# Designing a minibinder against SfsA

The target was the DNA/RNA nuclease SfsA from Lapidilactobacillus.

Target sequence: MRYPQVKLATFQARPNRFIADCQLDDQLVVAHVKNTGKCRELLVSGATVALTYCPSPQRKTDYDLIAVLHAGRWINLDSQIPNDLAAAGVRRGLIVLPGLAPVAEVRREVVFQDSRLDLAGTSRDNEAFFVEVKGVTLLNGQLAAFPDAVTTRGLKHVHTLMAAQQAGYQAYLLFIVQAAGITTMTINRRLQPALATAIAAAQAVGVQVLVYGCQVTADTIEVAEPLRFSLDIDFILPE

Starting binder sequence: MTDEERKEELIRFGLSRDAAEKLVAAGNSAERKAALREFAEDEGDPEMIEIIDEYFASGNKSQDEVQEFVKYLLSQ

Predicted starting complex, target first:
Amino acid sequence: MRYPQVKLATFQARPNRFIADCQLDDQLVVAHVKNTGKCRELLVSGATVALTYCPSPQRKTDYDLIAVLHAGRWINLDSQIPNDLAAAGVRRGLIVLPGLAPVAEVRREVVFQDSRLDLAGTSRDNEAFFVEVKGVTLLNGQLAAFPDAVTTRGLKHVHTLMAAQQAGYQAYLLFIVQAAGITTMTINRRLQPALATAIAAAQAVGVQVLVYGCQVTADTIEVAEPLRFSLDIDFILPE
Amino acid sequence: MTDEERKEELIRFGLSRDAAEKLVAAGNSAERKAALREFAEDEGDPEMIEIIDEYFASGNKSQDEVQEFVKYLLSQ
């Protein structure tokens, strides 16, 4: 996927979680940050960032901050794009749902038991499935981890996937790592041990955990290869 | 968008039907904040409460602005 009209800027400050002050050429501009996370390790003064120009009558800012250059690689920060990547990837067969015949239909934002799940559909053999999608931007070298902050909604979604599995659907928890150069992903158990416990319980009832890496530039992000998932790795923030 | 279209979109993104009804019926920014804050309290989500409080702290928010904010809030 490609963002339109991307320009490189220098991150200056983040007055609140919704906006960033960025130096673009000889002007200070205000960008909307497409991520509600604090991103403290990534959005530091002097960092190179990617801004996409997206004006609208309903908006107070003309730019979205969508990516940061960190430790020699682009990290995409767009919290919404993982769902688009997952839907396209599953439809095209780039993201494989193990245990199913090839996917025939994908629907987005489907309610199950008063909860919304990101994807639902059927295989060519009419096997029904649900997928919950999570973006991942917390990295240390070749290791990725989720979450970067305690997530009440993430925990709730794991329980909803368990309920879907028990109701006869095949359920998947799909992680999209929004950077290149990752080989393995784990759960940030130090931050949220209850999430790691819940994911282990979900696997025990047949929910499958999937992880895919991406190729990322200043203005593009594309799903690449599947990555290894392990609950047994201790994630430590980089220095 | 009609009120029914707004309501159905909010529900699709994960807002409760009760909160969606209150939000669409709200006549001002304070009522919109109260509807969303009540939803976040019912969910037991203190991070969501913090995000909502920060969003409304910057000034009054219109119905259209809050419609887009909910999609942003619940897409995390």
């Amino acid at each position: 996927m490609r963002y339109p009209q991307v320009k490189l800027a220098t991150f200056q400050a983040r007055p609140n979680r919704f906006i960033a002050d960025c130096q673009l050429d000889d002007q200070l501009v205000v960008a909307h940050v497409k991520n509600t996370g604090k991103c403290r390790e990534l959005l530091v003064s002097g960092a190179t960032v990617a801004l996409t120009y997206c004006p609208s009558p309903q908006r107070k800012t003309d730019y979205d901050l969508i990516a940061v250059l960190h430790a020699g690689r682009w990290i995409n920060l767009d919290s919404q794009i993982p769902n688009d990547l997952a839907a396209a990837g599953v439809r095209r067969g780039l993201i494989v749902l193990p245990g199913l015949a090839p996917v025939a239909e994908v629907r987005r934002e489907v309610v199950f038991q008063d909860s919304r799940l990101d994807l639902a559909g059927t295989s060519r053999d009419n096997e029904a499935f649900f997928v919950e999608v999570k973006g991942v931007t917390l990295l240390n070298g070749q290791l990725a981890a989720f979450p970067d902050a305690v997530t009440t909604r993430g925990l709730k979604h794991v329980h909803t996937l368990m309920a879907a599995q028990q109701a006869g659907y095949q359920a998947y928890l799909l992680f999209i790592v929004q950077a290149a150069g990752i080989t393995t992903m784990t759960i940030n158990r130090r931050l949220q041990p209850a999430l790691a416990t819940a994911i282990a319980a979900a696997q025990a009832v047949g929910v499958q955990v999937l992880v895919y890496g991406c190729q990322v530039t200043a203005d593009t992000i594309e799903v690449a290869e599947p990555l290894r998932f392990s609950l047994d790795i201790d994630f430590i923030l980089p220095e | 968008m009609t009120d029914e279209e707004r309501k159905e979109e909010l529900i699709r993104f994960g807002l409760s039907r009760d909160a969606a009804e209150k939000l669409v019926a709200a006549g001002n920014s304070a009522e919109r904040k109260a509807a969303l804050r009540e939803f976040a309290e019912d969910e037991g989500d203190p991070e969501m409460i913090e995000i909502i409080d920060e969003y409304f702290a910057s000034g009054n928010k219109s119905q259209d602005e809050v419609q887009e904010f909910v999609k942003y809030l619940l897409s995390q």

All structures and outcomes described here were computed with a structural model and, though plausible, have not been verified by experiment.

## Helix 4 and the target's Arg17 and Phe18

The first variant combined I51Y and Q76Y, and its computed binding went down relative to the starting design. In the binder's helix 4, Tyr51 kept the isoleucine's packing against target Arg17 and Phe18 and also reached Thr36. At the binder's C-terminus, Tyr76 still lay against target Thr36 but lacked the glutamine's hydrogen bonds to Thr36 and Ser79. A rigid ring may have been a poor substitute for a flexible amide there.

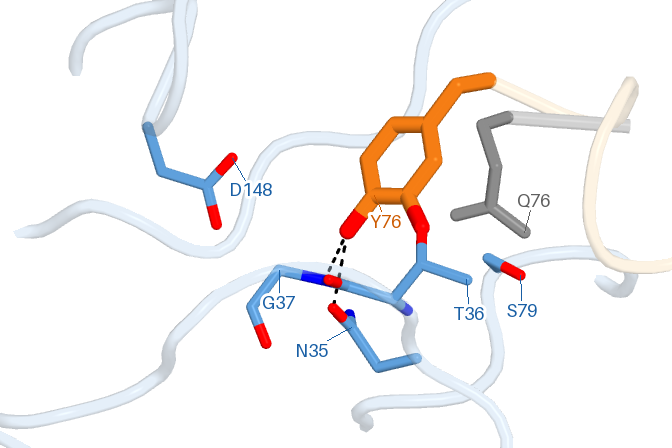
The Q76Y edit near target Thr36 and Ser79, with the old side chain in gray, the new one in orange and target residues in blue. Dashes in these pictures mark polar contacts in a single prediction; the discussion ignores those that don't recur across predictions.

E47L with E50M was predicted to destabilize the complex. Both of these helix 4 glutamates had formed salt bridges with target Arg17, which their uncharged replacements only grazed. Binder Leu74 also lost its backbone hydrogen bond to target Arg153. The positively charged arginine probably favored acidic partners over hydrophobic ones.

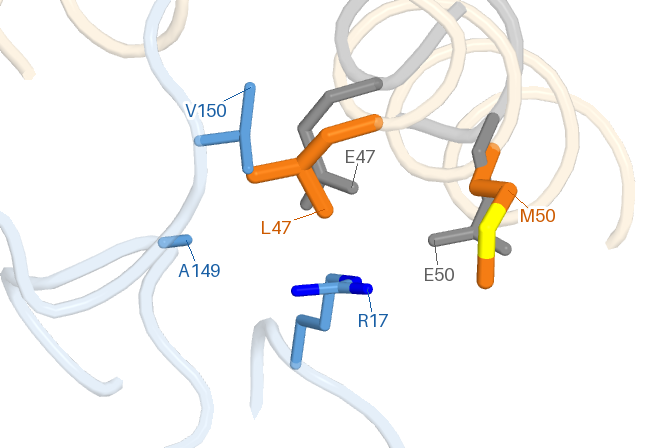
The E47L and E50M edits with target Arg17, Ala149 and Val150.

Pairing E50M with E54Q made a far poorer predicted binder. Binder Glu54 had packed against target Asn16, Arg17 and Phe18, holding Arg17 by both a salt bridge and a hydrogen bond to its backbone. Glutamine has a similar shape but no charge, so this variant again stripped negative charge from around the arginine. That was a plausible cause, although the variant could not be placed reliably on the target.

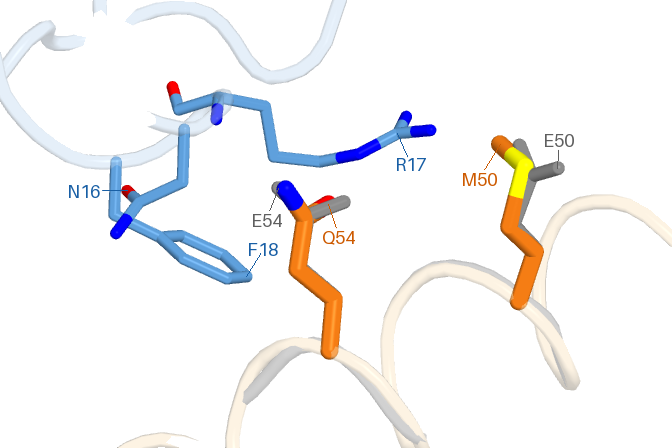
The E54Q and E50M edits laid onto the earlier design's pose, beside target Asn16, Arg17 and Phe18.

## Helix 1 and the aromatic contacts

When R12Y was combined with I51Y, computed binding went down sharply. Arg12, in the binder's helix 1, had formed a salt bridge with target Glu109, which tyrosine could not replace. Position 51 again took a bulkier side chain beside target Arg17 and Phe18. The modelled binding arrangement was too uncertain to show what either tyrosine did.

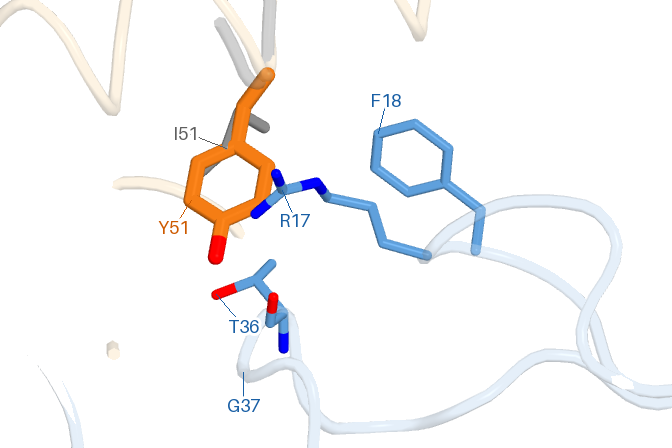
The I51Y edit laid onto the earlier design's pose, near target Arg17, Phe18, Thr36 and Gly37.

R12W and Y72S together were predicted to destabilize the complex severely. Tryptophan likewise removed the charge facing target Glu109. In the binder's helix 5, Tyr72 had rested against target Phe18, His32, Lys34 and Thr36 and hydrogen-bonded to the Val33 backbone, a span too wide for serine. No dependable arrangement emerged, but the large setbacks with both replacements of binder Arg12 suggested that it mattered.

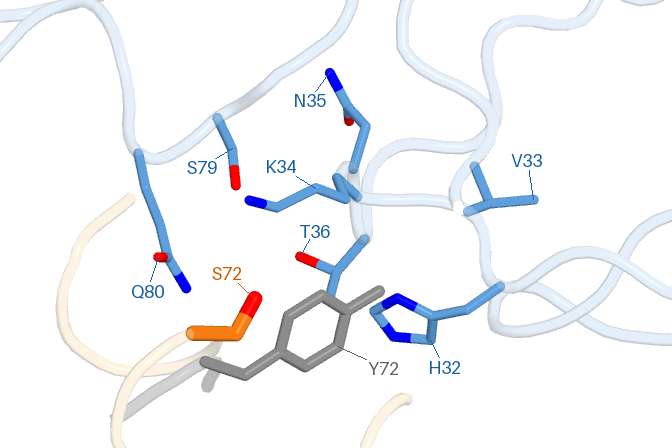
The Y72S edit with target residues His32 through Thr36, Ser79 and Gln80.

The variant carrying Y55W and K61Y was a better predicted binder. Trp55, in the binder's helix 4, packed on target Phe18 as the tyrosine had, but with a larger ring system. In the following loop, binder Lys61 had sat close to target Lys60, whereas the neutral Tyr61 just brushed it. Broader aromatic packing, relief of charge repulsion or both could have helped. The pair was carried forward in the best design so far.

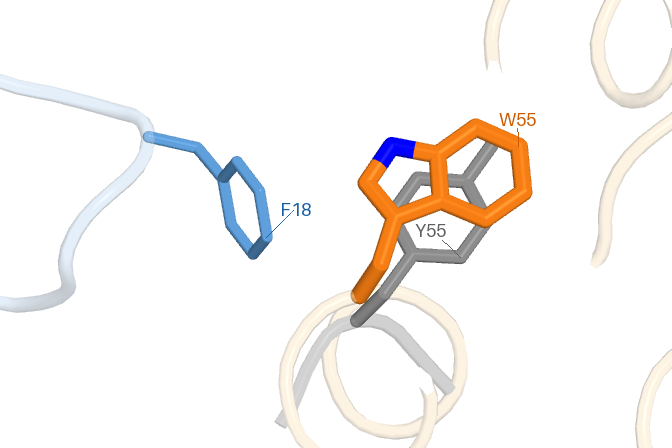
The Y55W edit beside target Phe18.

## Helix 5 and the target's Arg153

With M48Y and L74A, computed binding went down against the best design so far. Tyr48, in helix 4, kept the methionine's packing on target Arg153 and added a hydrogen bond to it. In helix 5, Leu74 had packed on the same arginine and made backbone hydrogen bonds to target Arg116 and Arg153, while Ala74 only skimmed Arg116. Binder Ser75 gained contacts with target Ser79 and Gln80, but binder Phe13 lost its backbone hydrogen bond to Arg116.

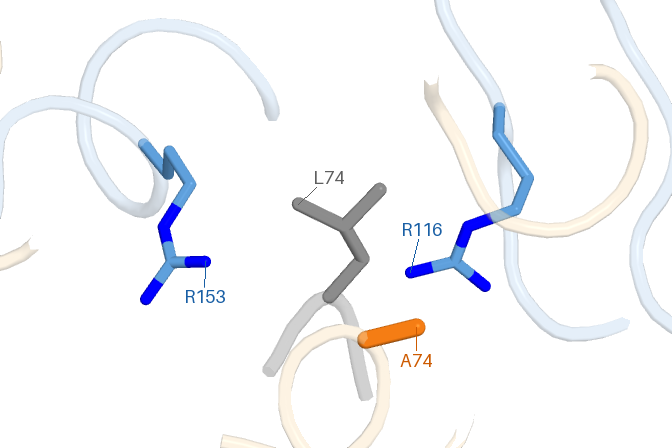
The L74A edit with target Arg116 and Arg153.

M48Y accompanied by K71F also gave a poorer predicted binder. Binder Tyr48 again packed on and hydrogen-bonded to target Arg153. In helix 5, Lys71 had made no lasting contact, and Phe71 scarcely reached target Gln80. The contacts did not explain the decline, though the shared edit hinted that flexible methionine suited position 48 better than tyrosine.

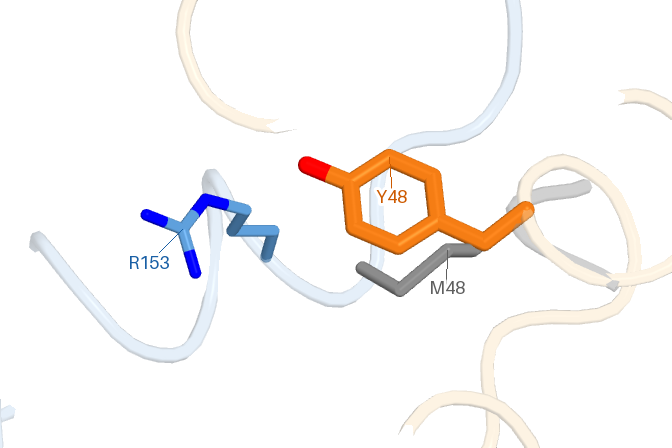
The M48Y edit beside target Arg153.

Y72I and L74A, both in helix 5, were together predicted to stabilize the complex. Ile72 gave up the tyrosine's packing and its hydrogen bonds to the backbone of target Val33, Asn35 and Thr36, keeping only light contacts. Ala74 similarly loosened its hold on target Arg116 and Arg153. Elsewhere, binder Glu47 gained hydrogen bonds to target Thr152, and binder Tyr61 packed on target Lys60. The smaller side chains may have let the whole binder settle more favorably, and both were retained.

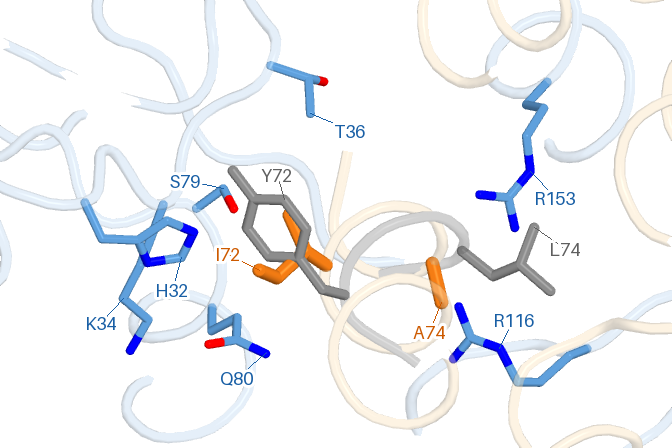
The Y72I and L74A edits among target His32, Lys34, Thr36, Ser79, Gln80, Arg116 and Arg153.

## The binder's C-terminus

F13Q with Q76N was a poorer predicted binder than the best design so far. In helix 1, Gln13 traded the phenylalanine's packing on target Glu109 for a hydrogen bond, and its backbone bonded to target Arg116. Binder Asn76 still hydrogen-bonded to target Thr36 and Ser79 but lacked the glutamine's backbone bond to Lys134. Binder Ser75 also stopped packing on Ser79. The new polar contacts apparently did not make up for these losses.

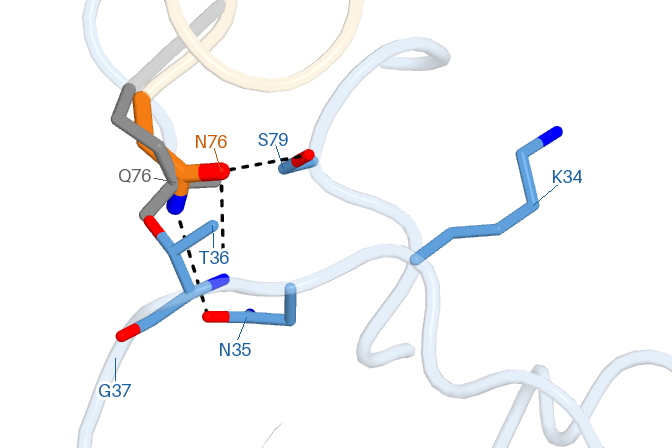
The Q76N edit with target Lys34, Asn35, Thr36, Gly37 and Ser79.

Computed binding also went down for N60M with Q76N. In the loop after helix 4, binder Asn60 had hardly touched target Lys60, and Met60 made a backbone hydrogen bond to it. Binder Asn76 held on to target Thr36 but bonded to neither Ser79 nor Lys134. Binder Ser75 lost its hydrogen bond to Ser79, and binder Glu54 its packing on target Phe18. Asparagine, one methylene shorter than glutamine, may have been too short to support the same network.

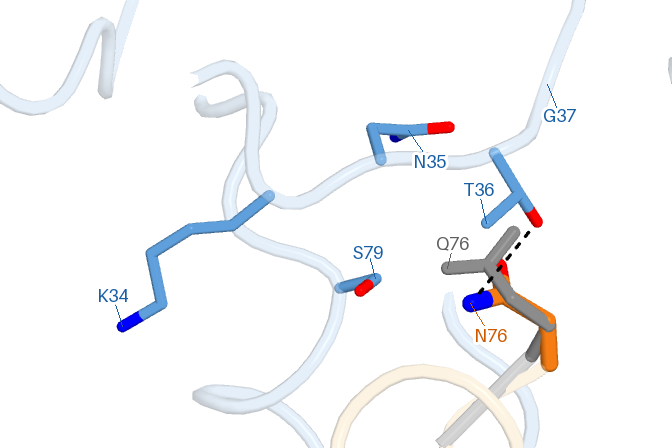
The Q76N edit near target Thr36 and Ser79.

The combination of A74L and Q76S was predicted to destabilize the complex. Restoring binder Leu74 brought back its contacts with target Arg116 and Arg153. Binder Ser76 left target Thr36 and Ser79 for Asn83, Lys134 and the Val133 backbone. Binder Glu47, Leu73 and Ser75 lost hydrogen bonds to the target's Thr152 backbone, Arg153 and Ser79, respectively. Glutamine thus appeared to suit position 76 best, although no variant changed it alone.

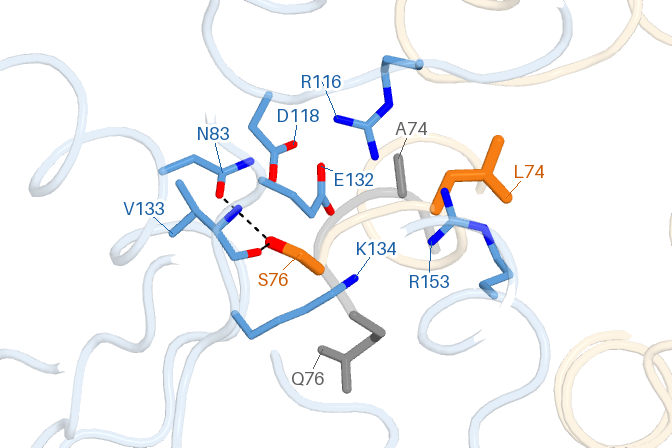
The Q76S and A74L edits with target Asn83, Arg116, Val133, Lys134 and Arg153.

## Helices 4 and 5 and the loop between them

P46N with I72Y sent computed binding down. Pro46, in helix 4, had lightly touched target Thr152, and Asn46 made no stable contact. The restored binder Tyr72 again packed on target Phe18, His32, Lys34 and Thr36 and bonded to the Val33 backbone. However, target Lys60 lost its packing with binder Tyr61 and its salt bridge with binder Glu65. The ring's local gains may have come at the loop's expense, though losing the rigid proline could also have mattered.

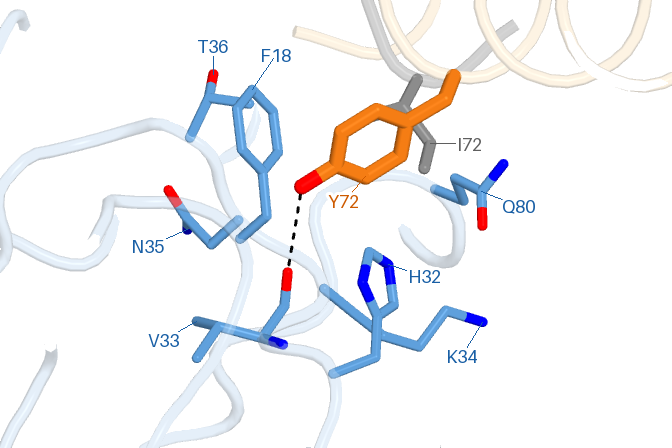
The I72Y edit with target Phe18, His32, Val33, Lys34 and Thr36.

N60M and E65H left computed binding essentially unchanged. In the binder's loop, Met60 packed on target His32, while His65 exchanged the glutamate's salt bridge with target Lys60 for packing and a hydrogen bond at Gln58. Other gains included a salt bridge between binder Glu68 and target Lys34, but binder Glu47 lost its bonds to target Thr152, and binder Tyr61 its packing on Lys60. The changes seemed to cancel, and neither edit was kept.

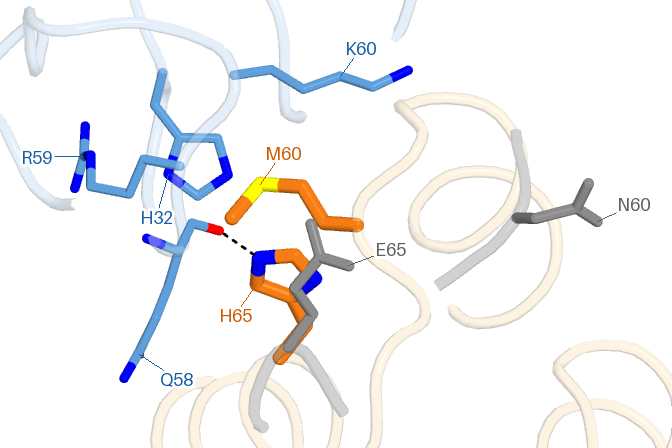
The E65H and N60M edits with target His32, Gln58, Arg59 and Lys60.

The variant with I51F and L73I was neither a better nor a poorer predicted binder. Binder Phe51 packed on target Arg17, Phe18 and Thr36, just as isoleucine had. In helix 5, Ile73 packed on target Arg153 in place of the leucine's backbone hydrogen bond. Binder Asp45 gained packing on Arg153 while binder Met48 lost it, and other contacts also shifted both ways. These hydrophobic swaps appeared tolerable, but the best design so far stayed as it was.

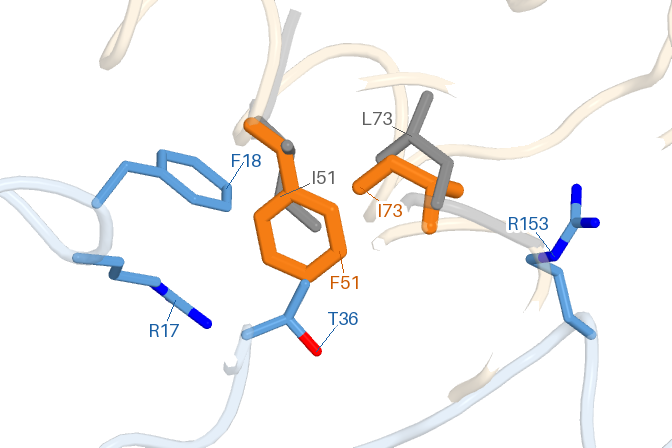
The I51F and L73I edits with target Arg17, Phe18, Thr36 and Arg153.

For A57D with N60M, computed binding went up. In helix 4, Ala57 had made no persistent contact, and Asp57 only brushed target Asn16. Binder Met60, unlike the asparagine, packed on target Ile19, His32 and Thr61 and formed a hydrogen bond between its backbone and that of target Lys60. Binder Glu54, Trp55 and Ser58 gained contacts with target Asn16, His32 and Ile19, respectively, although target Lys60 lost its contacts with binder Tyr61 and Glu65. The long, nonpolar methionine probably suited this patch, but its earlier results suggested that the benefit depended on the accompanying edit. Both edits were kept.

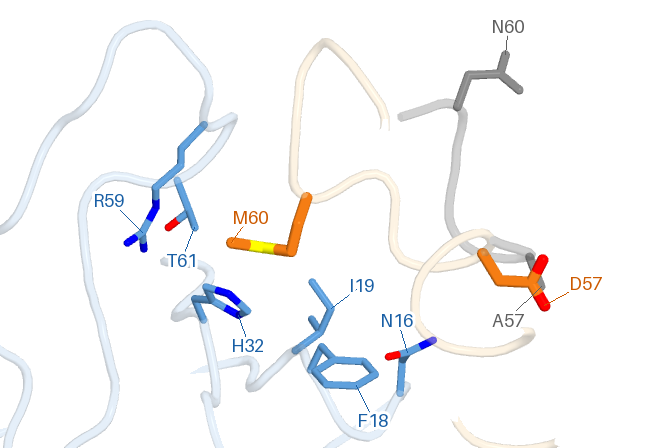
The N60M and A57D edits near target Asn16, Ile19, His32 and Thr61, with the old binder laid onto the new pose.

## The complete interface

This last variant was the best design overall, carrying Y55W, A57D, N60M, K61Y, Y72I and L74A. It was a far better predicted binder than the starting design, and its interface was modelled with confidence.

Final binder sequence: MTDEERKEELIRFGLSRDAAEKLVAAGNSAERKAALREFAEDEGDPEMIEIIDEWFDSGMYSQDEVQEFVKILASQ

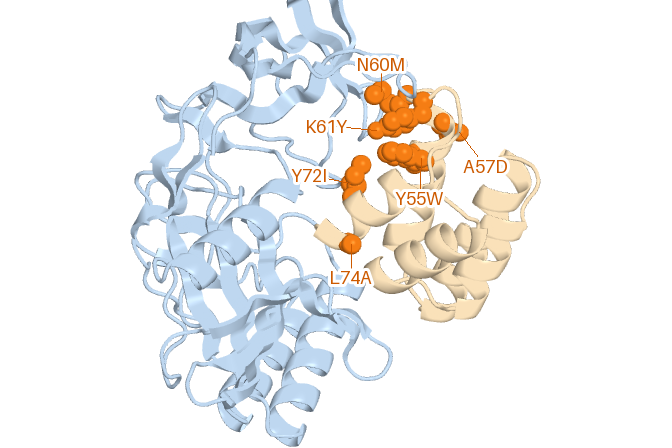
The whole final complex, with the target in pale blue, the binder in pale orange and side chains that differ from the start as orange spheres.

Because the edits came in pairs, preferences at single positions remained inferences. The predictions favored acidic residues at binder positions 47, 50 and 54, facing target Thr152 and Arg17, and arginine at position 12 beside target Glu109. Across target Phe18, Ile19 and His32, they favored nonpolar packing from binder Ile51, Trp55, Met60 and Phe69, with neutral Tyr61 nearby. They also favored keeping binder Met48 against target Arg153, pairing Ile72 with Ala74 in helix 5, and ending on Gln76 to hydrogen-bond with target Thr36 and Ser79.

The predictions argued against removing the acids around target Arg17, replacing binder Arg12 with an aromatic residue, or leaving a positive charge beside target Lys60. They also disfavored tyrosine at binder positions 48 and 51, and a shorter or aromatic side chain at position 76.